# Tuning a nanobody against a ribonuclease P protein

The surface this nanobody covered was mostly one face of a helix, with glutamates and a glutamine at one end, alanines and a leucine toward the other, and a short loop alongside. It belonged to the protein component of ribonuclease P from Planctomycetota. All structures and binding outcomes here were computed predictions, and none was measured in an experiment.

Target sequence: MKRFSFPKKKRLVSNEQFKAVLSRSRRSSNGLLILYMAENDCGYCRLGVSIGKSSGNAVVRNRLKRLLREAFRQNQHQIPAGFDYVLMISPRWSRKSNVEKNLKLPIFEQVEASLLALINSNIKD

Starting nanobody: QLQLVESGGGLVQAGGSMRLSCAASRNIDLPYMGWHRQAPGKQRELVAKIVLGRITYADSVKGRFTISRDNTKNTVYLQMNSLKVEDTAVYYCAAIEYPYANIYWGQGTQVTVSS

Modelled complex:
Amino acid sequence: MKRFSFPKKKRLVSNEQFKAVLSRSRRSSNGLLILYMAENDCGYCRLGVSIGKSSGNAVVRNRLKRLLREAFRQNQHQIPAGFDYVLMISPRWSRKSNVEKNLKLPIFEQVEASLLALINSNIKD
Amino acid sequence: QLQLVESGGGLVQAGGSMRLSCAASRNIDLPYMGWHRQAPGKQRELVAKIVLGRITYADSVKGRFTISRDNTKNTVYLQMNSLKVEDTAVYYCAAIEYPYANIYWGQGTQVTVSS
């Protein structure tokens, strides 16, 4: 389906790519997400998603990665081109989920709202 | 504690119109307000949403439903025209607050479309 298409060239996957973005990026966060944002020279958006083991087992982490990628893909038209983005789950959210002892994945709408709010705050700065 | 109060809903003939309203109990920053619905035996699905001013509709309602929002009252509306039997569901208002992305749901209002 078109909404799940995200070509490999738009993906940041290696440690070297992540380190390069993180070293030059602006960092912002909220209660759900951390966003790193850096200008690139390829002209299109690239996305890396980094979910630490503290966020859950492999099933949970893969679900979180899919939610983050889906929110990004569906909203590419309002996300500035020419930047690299690295998304992580905020420690505040991870601690909340662990303390409650129930698996508490965010729903898509929470991820979407959180992502767009962080991107908007970085554009205006 | 944020509360969402839905109003509207009820019984309507196919082809008819109905307007739903949802008011947030506090005037706080809500980057997301929207409507979801759940038909019997189905999962809850998005109907329409406003995220930071951007409106999105589910394909099944596009052209028939209109979402709008009064930011001064944190109230969202759903105008439903050309209603079909397939639109029969419990309609839920949803809002997401800043900064912790907590989601809040209304109690739901039944919309029944008879043929």
């Amino acid at each position: 389906m078109k909404r799940f298409s995200f070509p490999k060239k738009k993906r940041l996957v290696s440690n070297e790519q992540f380190k390069a973005v993180l070293s030059r990026s602006r960092r912002s966060s909220n209660g759900l997400l951390i966003l790193y944002m850096a200008e690139n020279d390829c002209g299109y958006c690239r996305l890396g998603v980094s979910i630490g083991k503290s966020s859950g087992n492999a099933v949970v982490r893969n679900r979180l990665k899919r939610l983050l990628r889906e929110a990004f893909r569906q909203n590419q038209h309002q996300i500035p081109a020419g930047f690299d983005y690295v998304l992580m789950i905020s420690p505040r959210w991870s601690r909340k989920s662990n303390v409650e002892k129930n698996l508490k994945l965010p729903i898509f709408e929470q991820v979407e709202a959180s992502l767009l709010a962080l991107i908007n705050s970085n554009i205006k700065d | 504690q944020l509360q969402l109060v839905e109003s509207g809903g009820g019984l309507v003939q196919a082809g008819g119109s109905m307007r739903l309203s949802c008011a947030a109990s506090r005037n706080i920053d809500l980057p997301y307000m929207g409507w979801h619905r759940q038909a019997p035996g189905k999962q809850r699905e998005l109907v329409a949403k406003i995220v930071l001013g951007r409106i999105t509709y589910a394909d099944s309602v596009k052209g028939r439903f209109t979402i709008s929002r009064d930011n001064t009252k944190n109230t969202v509306y759903l105008q439903m025209n050309s209603l079909k039997v397939e639109d029969t569901a419990v309609y839920y208002c949803a809002a997401i607050e800043y900064p912790y992305a907590n989601i809040y749901w209304g109690q739901g209002t039944q919309v029944t479309v008879s043929s």

Residues are numbered sequentially along each chain, not by an antibody scheme.

In the starting model, the nanobody's Tyr32, in its first binding loop (CDR1), rested against target Glu109. From CDR2, Lys49 formed a salt bridge with target Glu112, while Val51 and Leu52 met target Leu116. CDR3 lay across both the helix and the neighbouring loop. Each variant made one change to the working design, the best design up to that point, and was compared with it.

## Asn102 to Asp

Changing Asn102 to Asp in CDR3 was predicted to be harmless, but no improvement. The asparagine only grazed target Lys96 and Gln110, and the aspartate only grazed Gln110. The new negative charge formed no salt bridge with the nearby lysine, and the change was not kept.

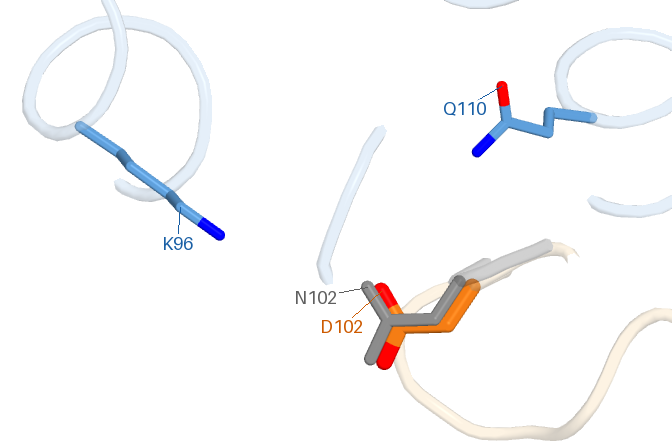
Asn102 to Asp, with the old side chain in gray, the new one in orange, and target Lys96 and Gln110 in blue. These views use one predicted model apiece and draw its polar contacts as dashes; the text follows the consensus of the predictions, so the two can differ.

## Arg54 to Leu

In CDR2, Arg54 to Leu was predicted to be neutral. Arginine lay against target His77 and hydrogen-bonded to it, whereas leucine leaned on target Gln78. The hydrogen bond therefore seemed dispensable, but with nothing gained, Arg54 stayed.

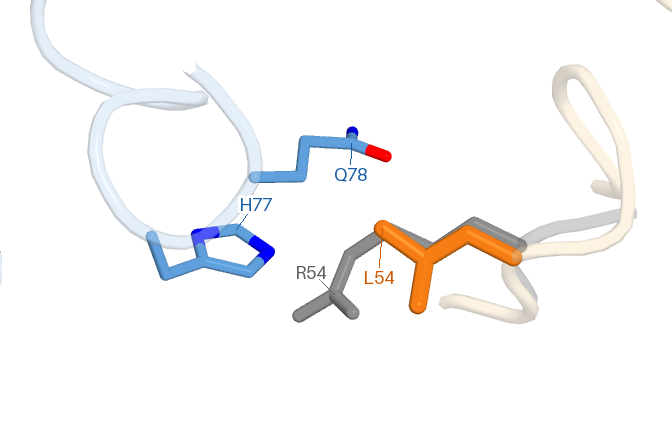
Arg54 to Leu beside target His77 and Gln78.

## Asn102 to Tyr

The Asn102 to Tyr variant made no real difference to predicted binding. The larger side chain settled against target Lys96, which asparagine had only brushed. Extra contact with a flexible lysine was apparently worth little, and the asparagine remained.

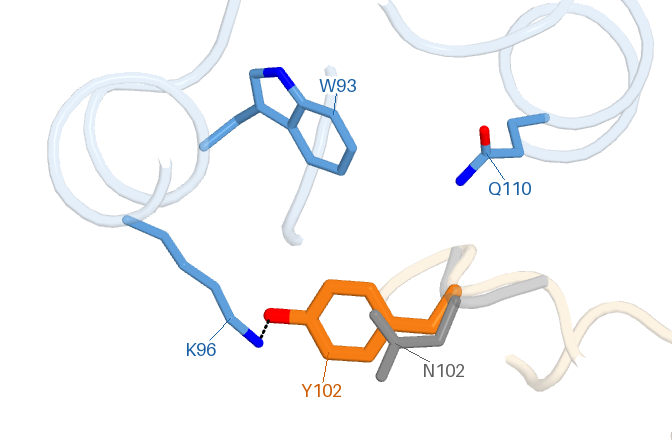
Asn102 to Tyr with target Trp93, Lys96 and Gln110.

## Ile96 to Tyr

Ile96 to Tyr, in CDR3, was predicted to be harmful. Isoleucine sat on the target helix against Glu109, Gln110 and Ala113. With tyrosine, the nanobody could not be placed reliably, perhaps because the ring was too large for that space.

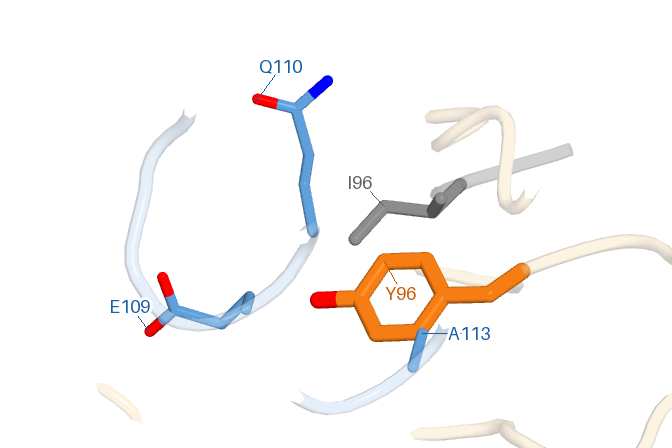
Ile96 to Tyr with target Glu109, Gln110 and Ala113.

## Leu52 to Thr

The prediction for Leu52 to Thr in CDR2 was that it was harmless. Leucine rested on target Leu116, while threonine just skimmed target Gln78, Leu116 and Asn120. The binder's Arg54 also lost its packing against target His77. The thinner contact seemed tolerable but offered no advantage, so Leu52 was retained.

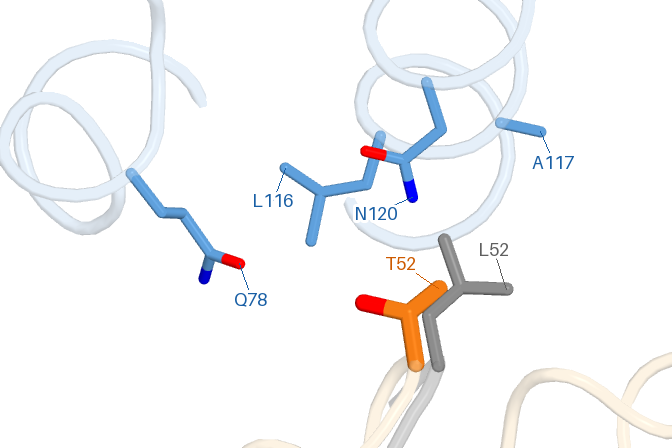
Leu52 to Thr near target Gln78, Leu116, Ala117 and Asn120.

## Ile96 to Leu

Changing Ile96 to Leu was predicted to be harmful. The isoleucine's contacts with target Glu109, Gln110 and Ala113 gave way to an uncertain binding arrangement. These two side chains have the same size and differ in where they branch, which suggested that shape mattered here as well as greasiness.

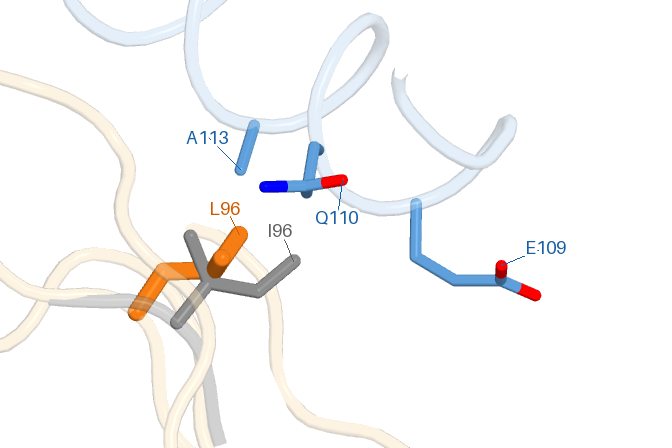
Ile96 to Leu beside target Glu109, Gln110 and Ala113.

## Ile103 to Tyr

Further along CDR3, Ile103 to Tyr came out as harmful in the prediction. Isoleucine nestled against target Ile107 and Gln110, and the tyrosine variant yielded no dependable model of the complex. A long, rigid ring may have fitted poorly where a compact side chain had been.

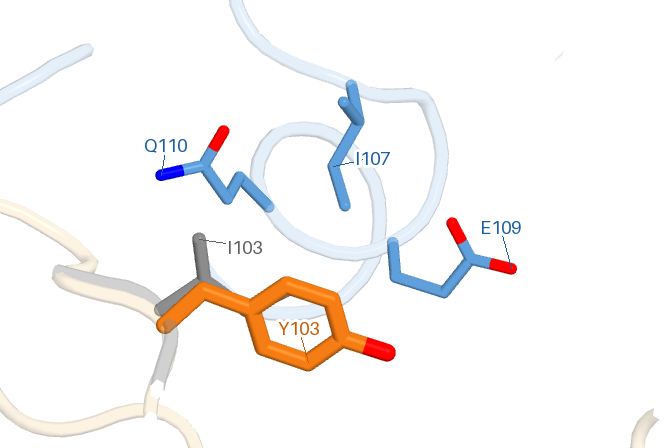
Ile103 to Tyr with target Ile107, Glu109 and Gln110.

## Thr56 to Ser

Thr56 to Ser in CDR2 was predicted to be helpful, and it entered the working design. Neither residue made a consistent contact with the target, although the binder's Val51 gained one with target Ala113. Removing a methyl group may have let the loop settle differently, but the contacts gave no direct explanation.

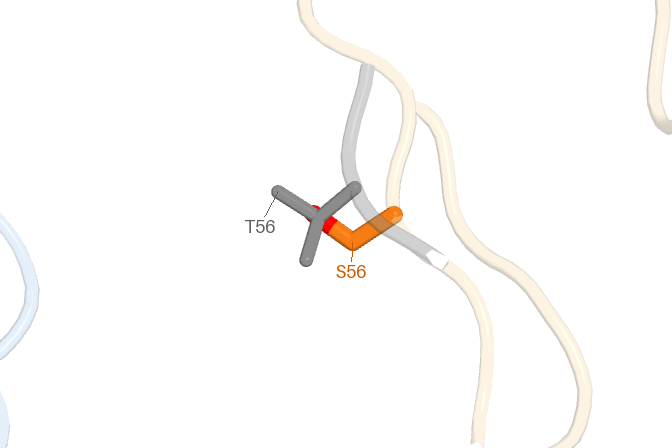
Thr56 to Ser, with no target residue close enough to be drawn.

## Ile103 to Leu

Changing Ile103 to Leu was predicted to be helpful and was carried forward with Ser56. Leucine touched the same target residues, Ile107 and Gln110. Elsewhere, binder Arg54 gained contact with target Gln78, and binder Ala101 lost contact with target Leu32. Leucine's branching may have suited the spot better, though the unchanged partners left the reason unclear.

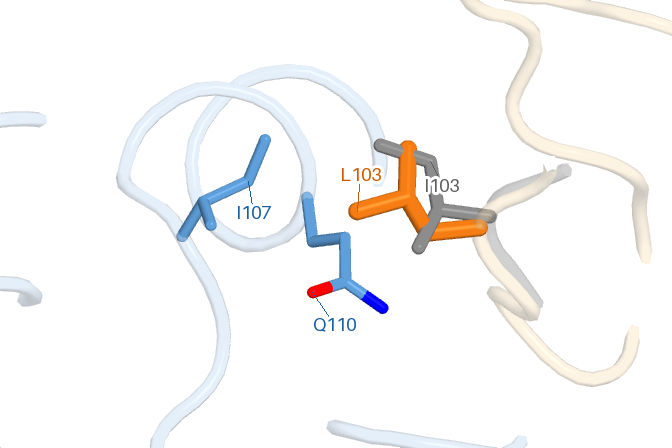
Ile103 to Leu against target Ile107 and Gln110.

## Asn102 to Asp, alongside Ser56 and Leu103

On this working design, Asn102 to Asp was predicted to be harmful. Where asparagine had brushed target Lys96 and Gln110, aspartate now formed a salt bridge with Lys96, and binder Ala101 regained target Leu32. However, binder His36 and Trp105 lost their respective contacts with target Glu109 and Ile107.

An exposed salt bridge often gains little, because both charges must shed water. That alone did not explain why a previously neutral change now hurt, so the surrounding sequence apparently mattered.

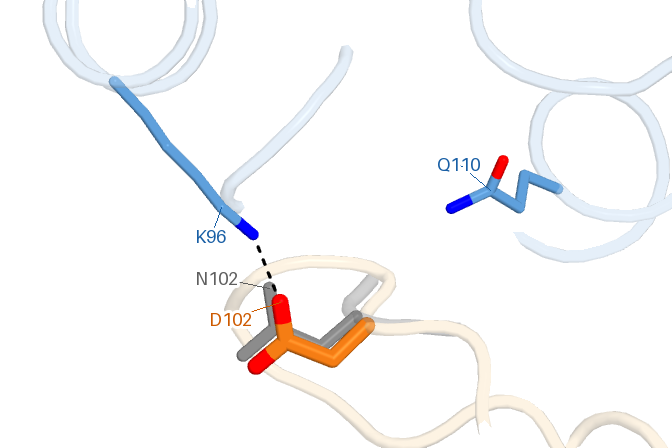
Asn102 to Asp with target Lys96 and Gln110.

## Tyr32 to Arg

In CDR1, Tyr32 to Arg was predicted to be very harmful. Tyrosine lay against target Glu109, but the arginine variant had no trustworthy placement. A positive charge might seem a natural partner for glutamate, yet it apparently could not replace the ring's packing.

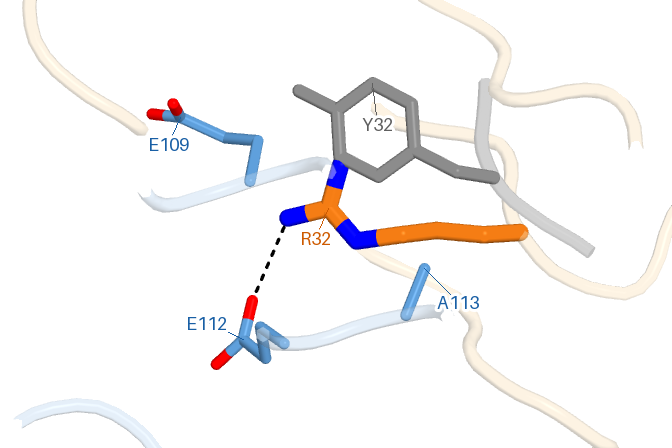
Tyr32 to Arg near target Glu109, Glu112 and Ala113.

## Leu52 to Asn

Leu52 to Asn did great harm to predicted binding. Leucine's packing against target Leu116 dwindled to glancing contacts with Leu116 and Asn120. Binder Val51 and Trp105 lost target Ala113 and Ile107, while binder Tyr100 and Ala101 picked up target Gly31 and Leu32.

Threonine had been tolerated with similarly sparse contacts, so lost packing could not be the whole story. Its methyl group may have preserved some nonpolar character that asparagine lacked.

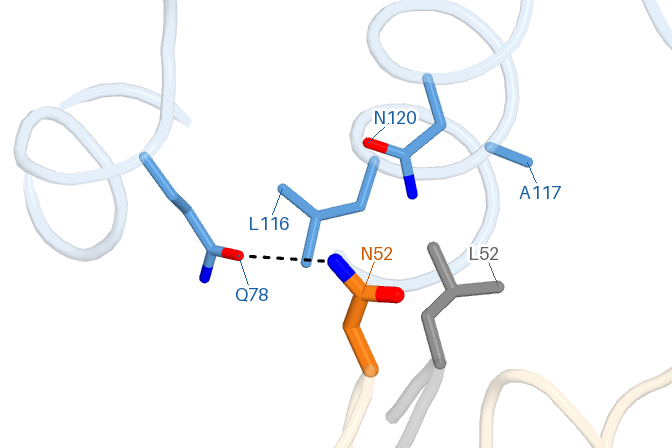
Leu52 to Asn with target Gln78, Leu116, Ala117 and Asn120.

## Tyr32 to Trp

The change of Tyr32 to Trp was predicted to be harmful. Tryptophan kept the contact with target Glu109, reached Ala113 and hydrogen-bonded to Glu112. Among the shifts around it, binder His36 traded packing for a hydrogen bond to target Glu109, and binder Val51 and Trp105 lost target Ala113 and Ile107. The bigger ring may have made its new contacts at the expense of the wider fit.

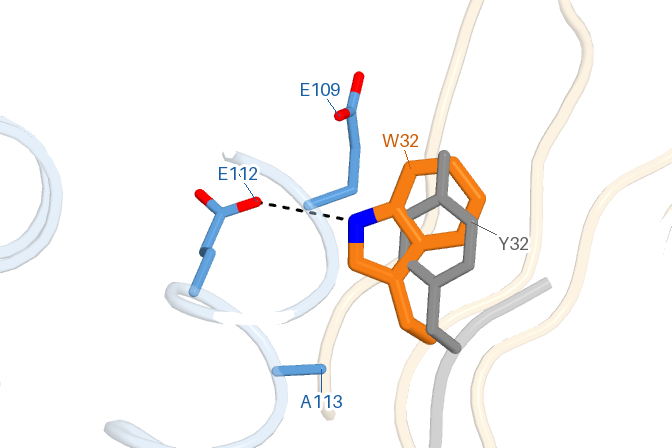
Tyr32 to Trp beside target Glu109, Glu112 and Ala113.

## Leu103 to Gly

Leu103 to Gly was predicted to be severely harmful. It removed the side chain that touched target Ile107 and Gln110, and the complex could no longer be modelled with confidence. Both the lost nonpolar surface and a floppier CDR3 could have contributed.

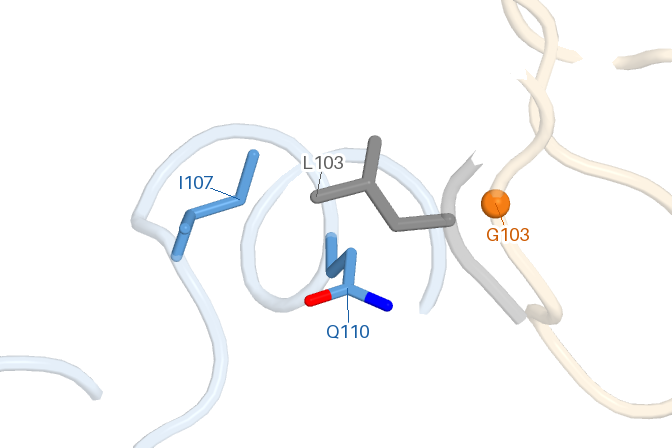
Leu103 to Gly with target Ile107 and Gln110.

## Tyr32 to Asn

For Tyr32 to Asn, the predicted effect was harmful. Asparagine touched target Ala113 instead of Glu109, and binder His36 also came away from that glutamate. New contacts from binder Tyr100 and Ala101 to target Gly31 and Leu32 apparently did not make up for the missing ring.

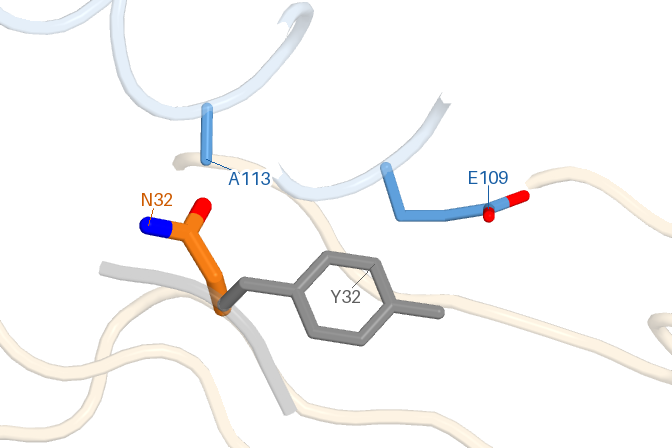
Tyr32 to Asn near target Glu109 and Ala113.

## Val51 to Tyr

Changing Val51 to Tyr in CDR2 was predicted to be very harmful. Valine sat against target Ala113, and tyrosine left the nanobody without a reliable position. An alanine lets a partner come close to the helix backbone, so there was probably little room for a ring.

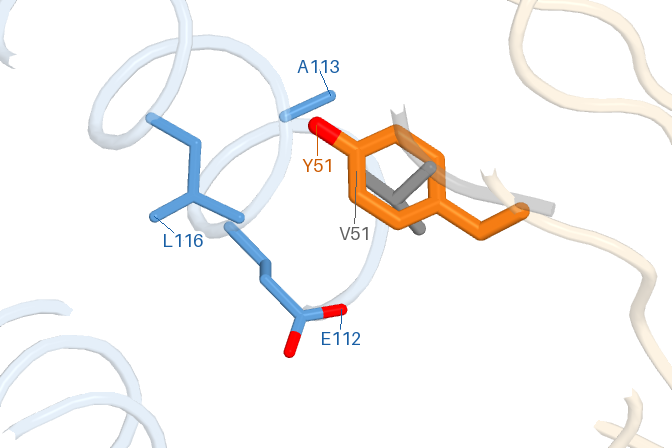
Val51 to Tyr with target Glu112, Ala113 and Leu116.

## Tyr32 to Phe

Tyr32 to Phe was predicted to be harmless but brought no gain, so tyrosine stayed. Phenylalanine rested on target Glu109 just as tyrosine had, suggesting that the ring mattered more than its hydroxyl. Binder His36 and Trp105 lost target Glu109 and Ile107 here too, so those losses alone were unlikely to explain the earlier setbacks.

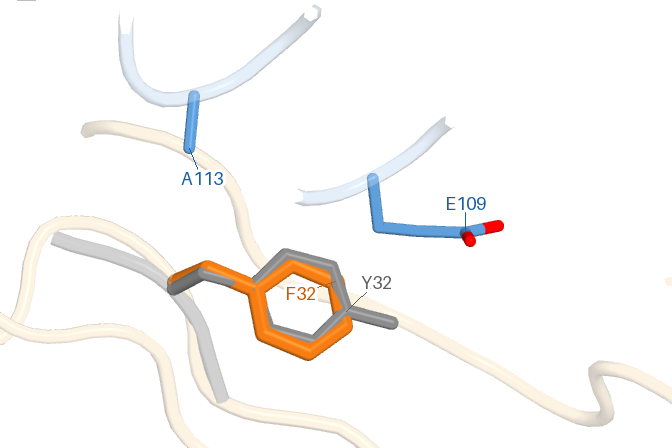
Tyr32 to Phe beside target Glu109 and Ala113.

## Ala101 to Met

In CDR3, Ala101 to Met was predicted to be very helpful and joined the working design. Methionine preserved alanine's backbone hydrogen bond to target Gln110. It also reached Asn30 and Leu32 in the target's loop and Ala113 and Ser114 on its helix. The long, flexible, nonpolar side chain probably filled the space between the two, and the loss of packing by binder His36 and Trp105 did not prevent the gain.

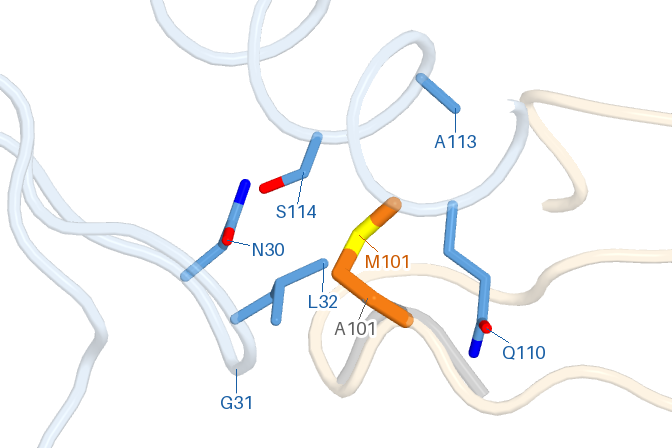
Ala101 to Met among target Asn30, Gly31, Leu32, Gln110, Ala113 and Ser114.

## Ile96 to Tyr, alongside Ser56, Met101 and Leu103

Repeated on this working design, Ile96 to Tyr was predicted to be very harmful and was dropped. Isoleucine lay against target Glu109 and Gln110, and tyrosine again gave no convincing complex. Better packing nearby did not seem to make room for a ring.

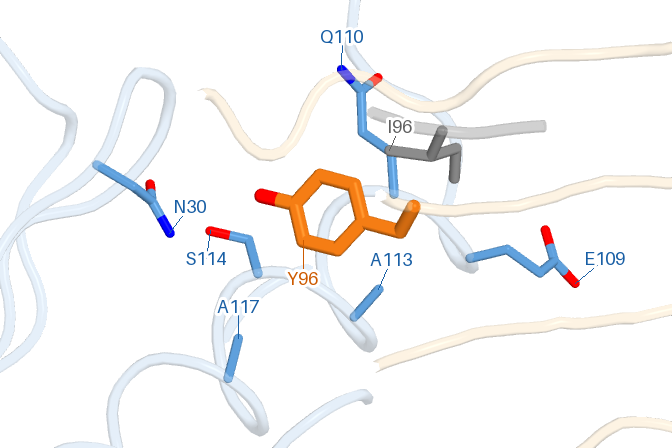
Ile96 to Tyr with target Asn30, Glu109, Gln110, Ala113, Ser114 and Ala117.

## The final design

The best design combined Thr56 to Ser, Ile103 to Leu and Ala101 to Met. It was predicted to be far better than the starting nanobody, and its interface was modelled with confidence.

Final nanobody: QLQLVESGGGLVQAGGSMRLSCAASRNIDLPYMGWHRQAPGKQRELVAKIVLGRISYADSVKGRFTISRDNTKNTVYLQMNSLKVEDTAVYYCAAIEYPYMNLYWGQGTQVTVSS

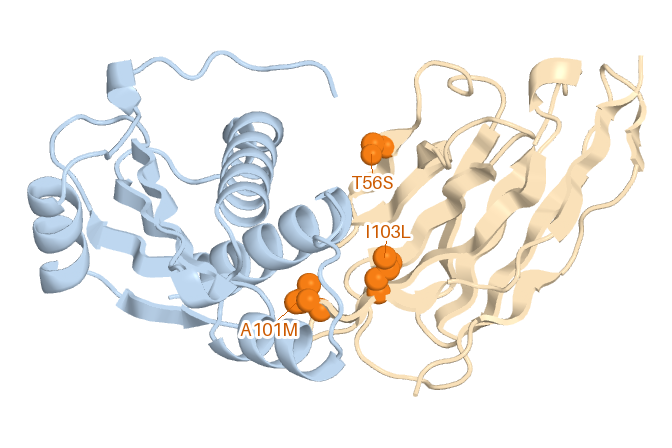
The whole final complex, with the target in pale blue, the binder in pale orange and the changed side chains as orange spheres.

## What this target wants from a binder

The predictions favored closely fitted nonpolar side chains along the target surface from Ile107 to Ala117. In the binder's CDR3, that meant methionine at 101 to span helix and loop, isoleucine at 96 and leucine at 103. Binder position 32 did best with a single aromatic ring against target Glu109. In CDR2, the predictions favored compact valine at 51, leucine or threonine at 52, and serine at 56, away from direct contact.

The salt bridge from binder Lys49 to target Glu112 and the backbone hydrogen bond from binder Pro99 to target Gly31 appeared in both the starting and final models, though neither was tested. Changes at binder positions 54 and 102 gained nothing.

The predictions argued against tyrosine at binder positions 51, 96 and 103, leucine at 96, glycine at 103, asparagine at 52, and arginine, asparagine or tryptophan at 32. Aspartate at 102 was neutral at best, and hurt in the variant where it formed a salt bridge. On this surface, a side chain of suitable shape was predicted to count for more than an extra polar bond.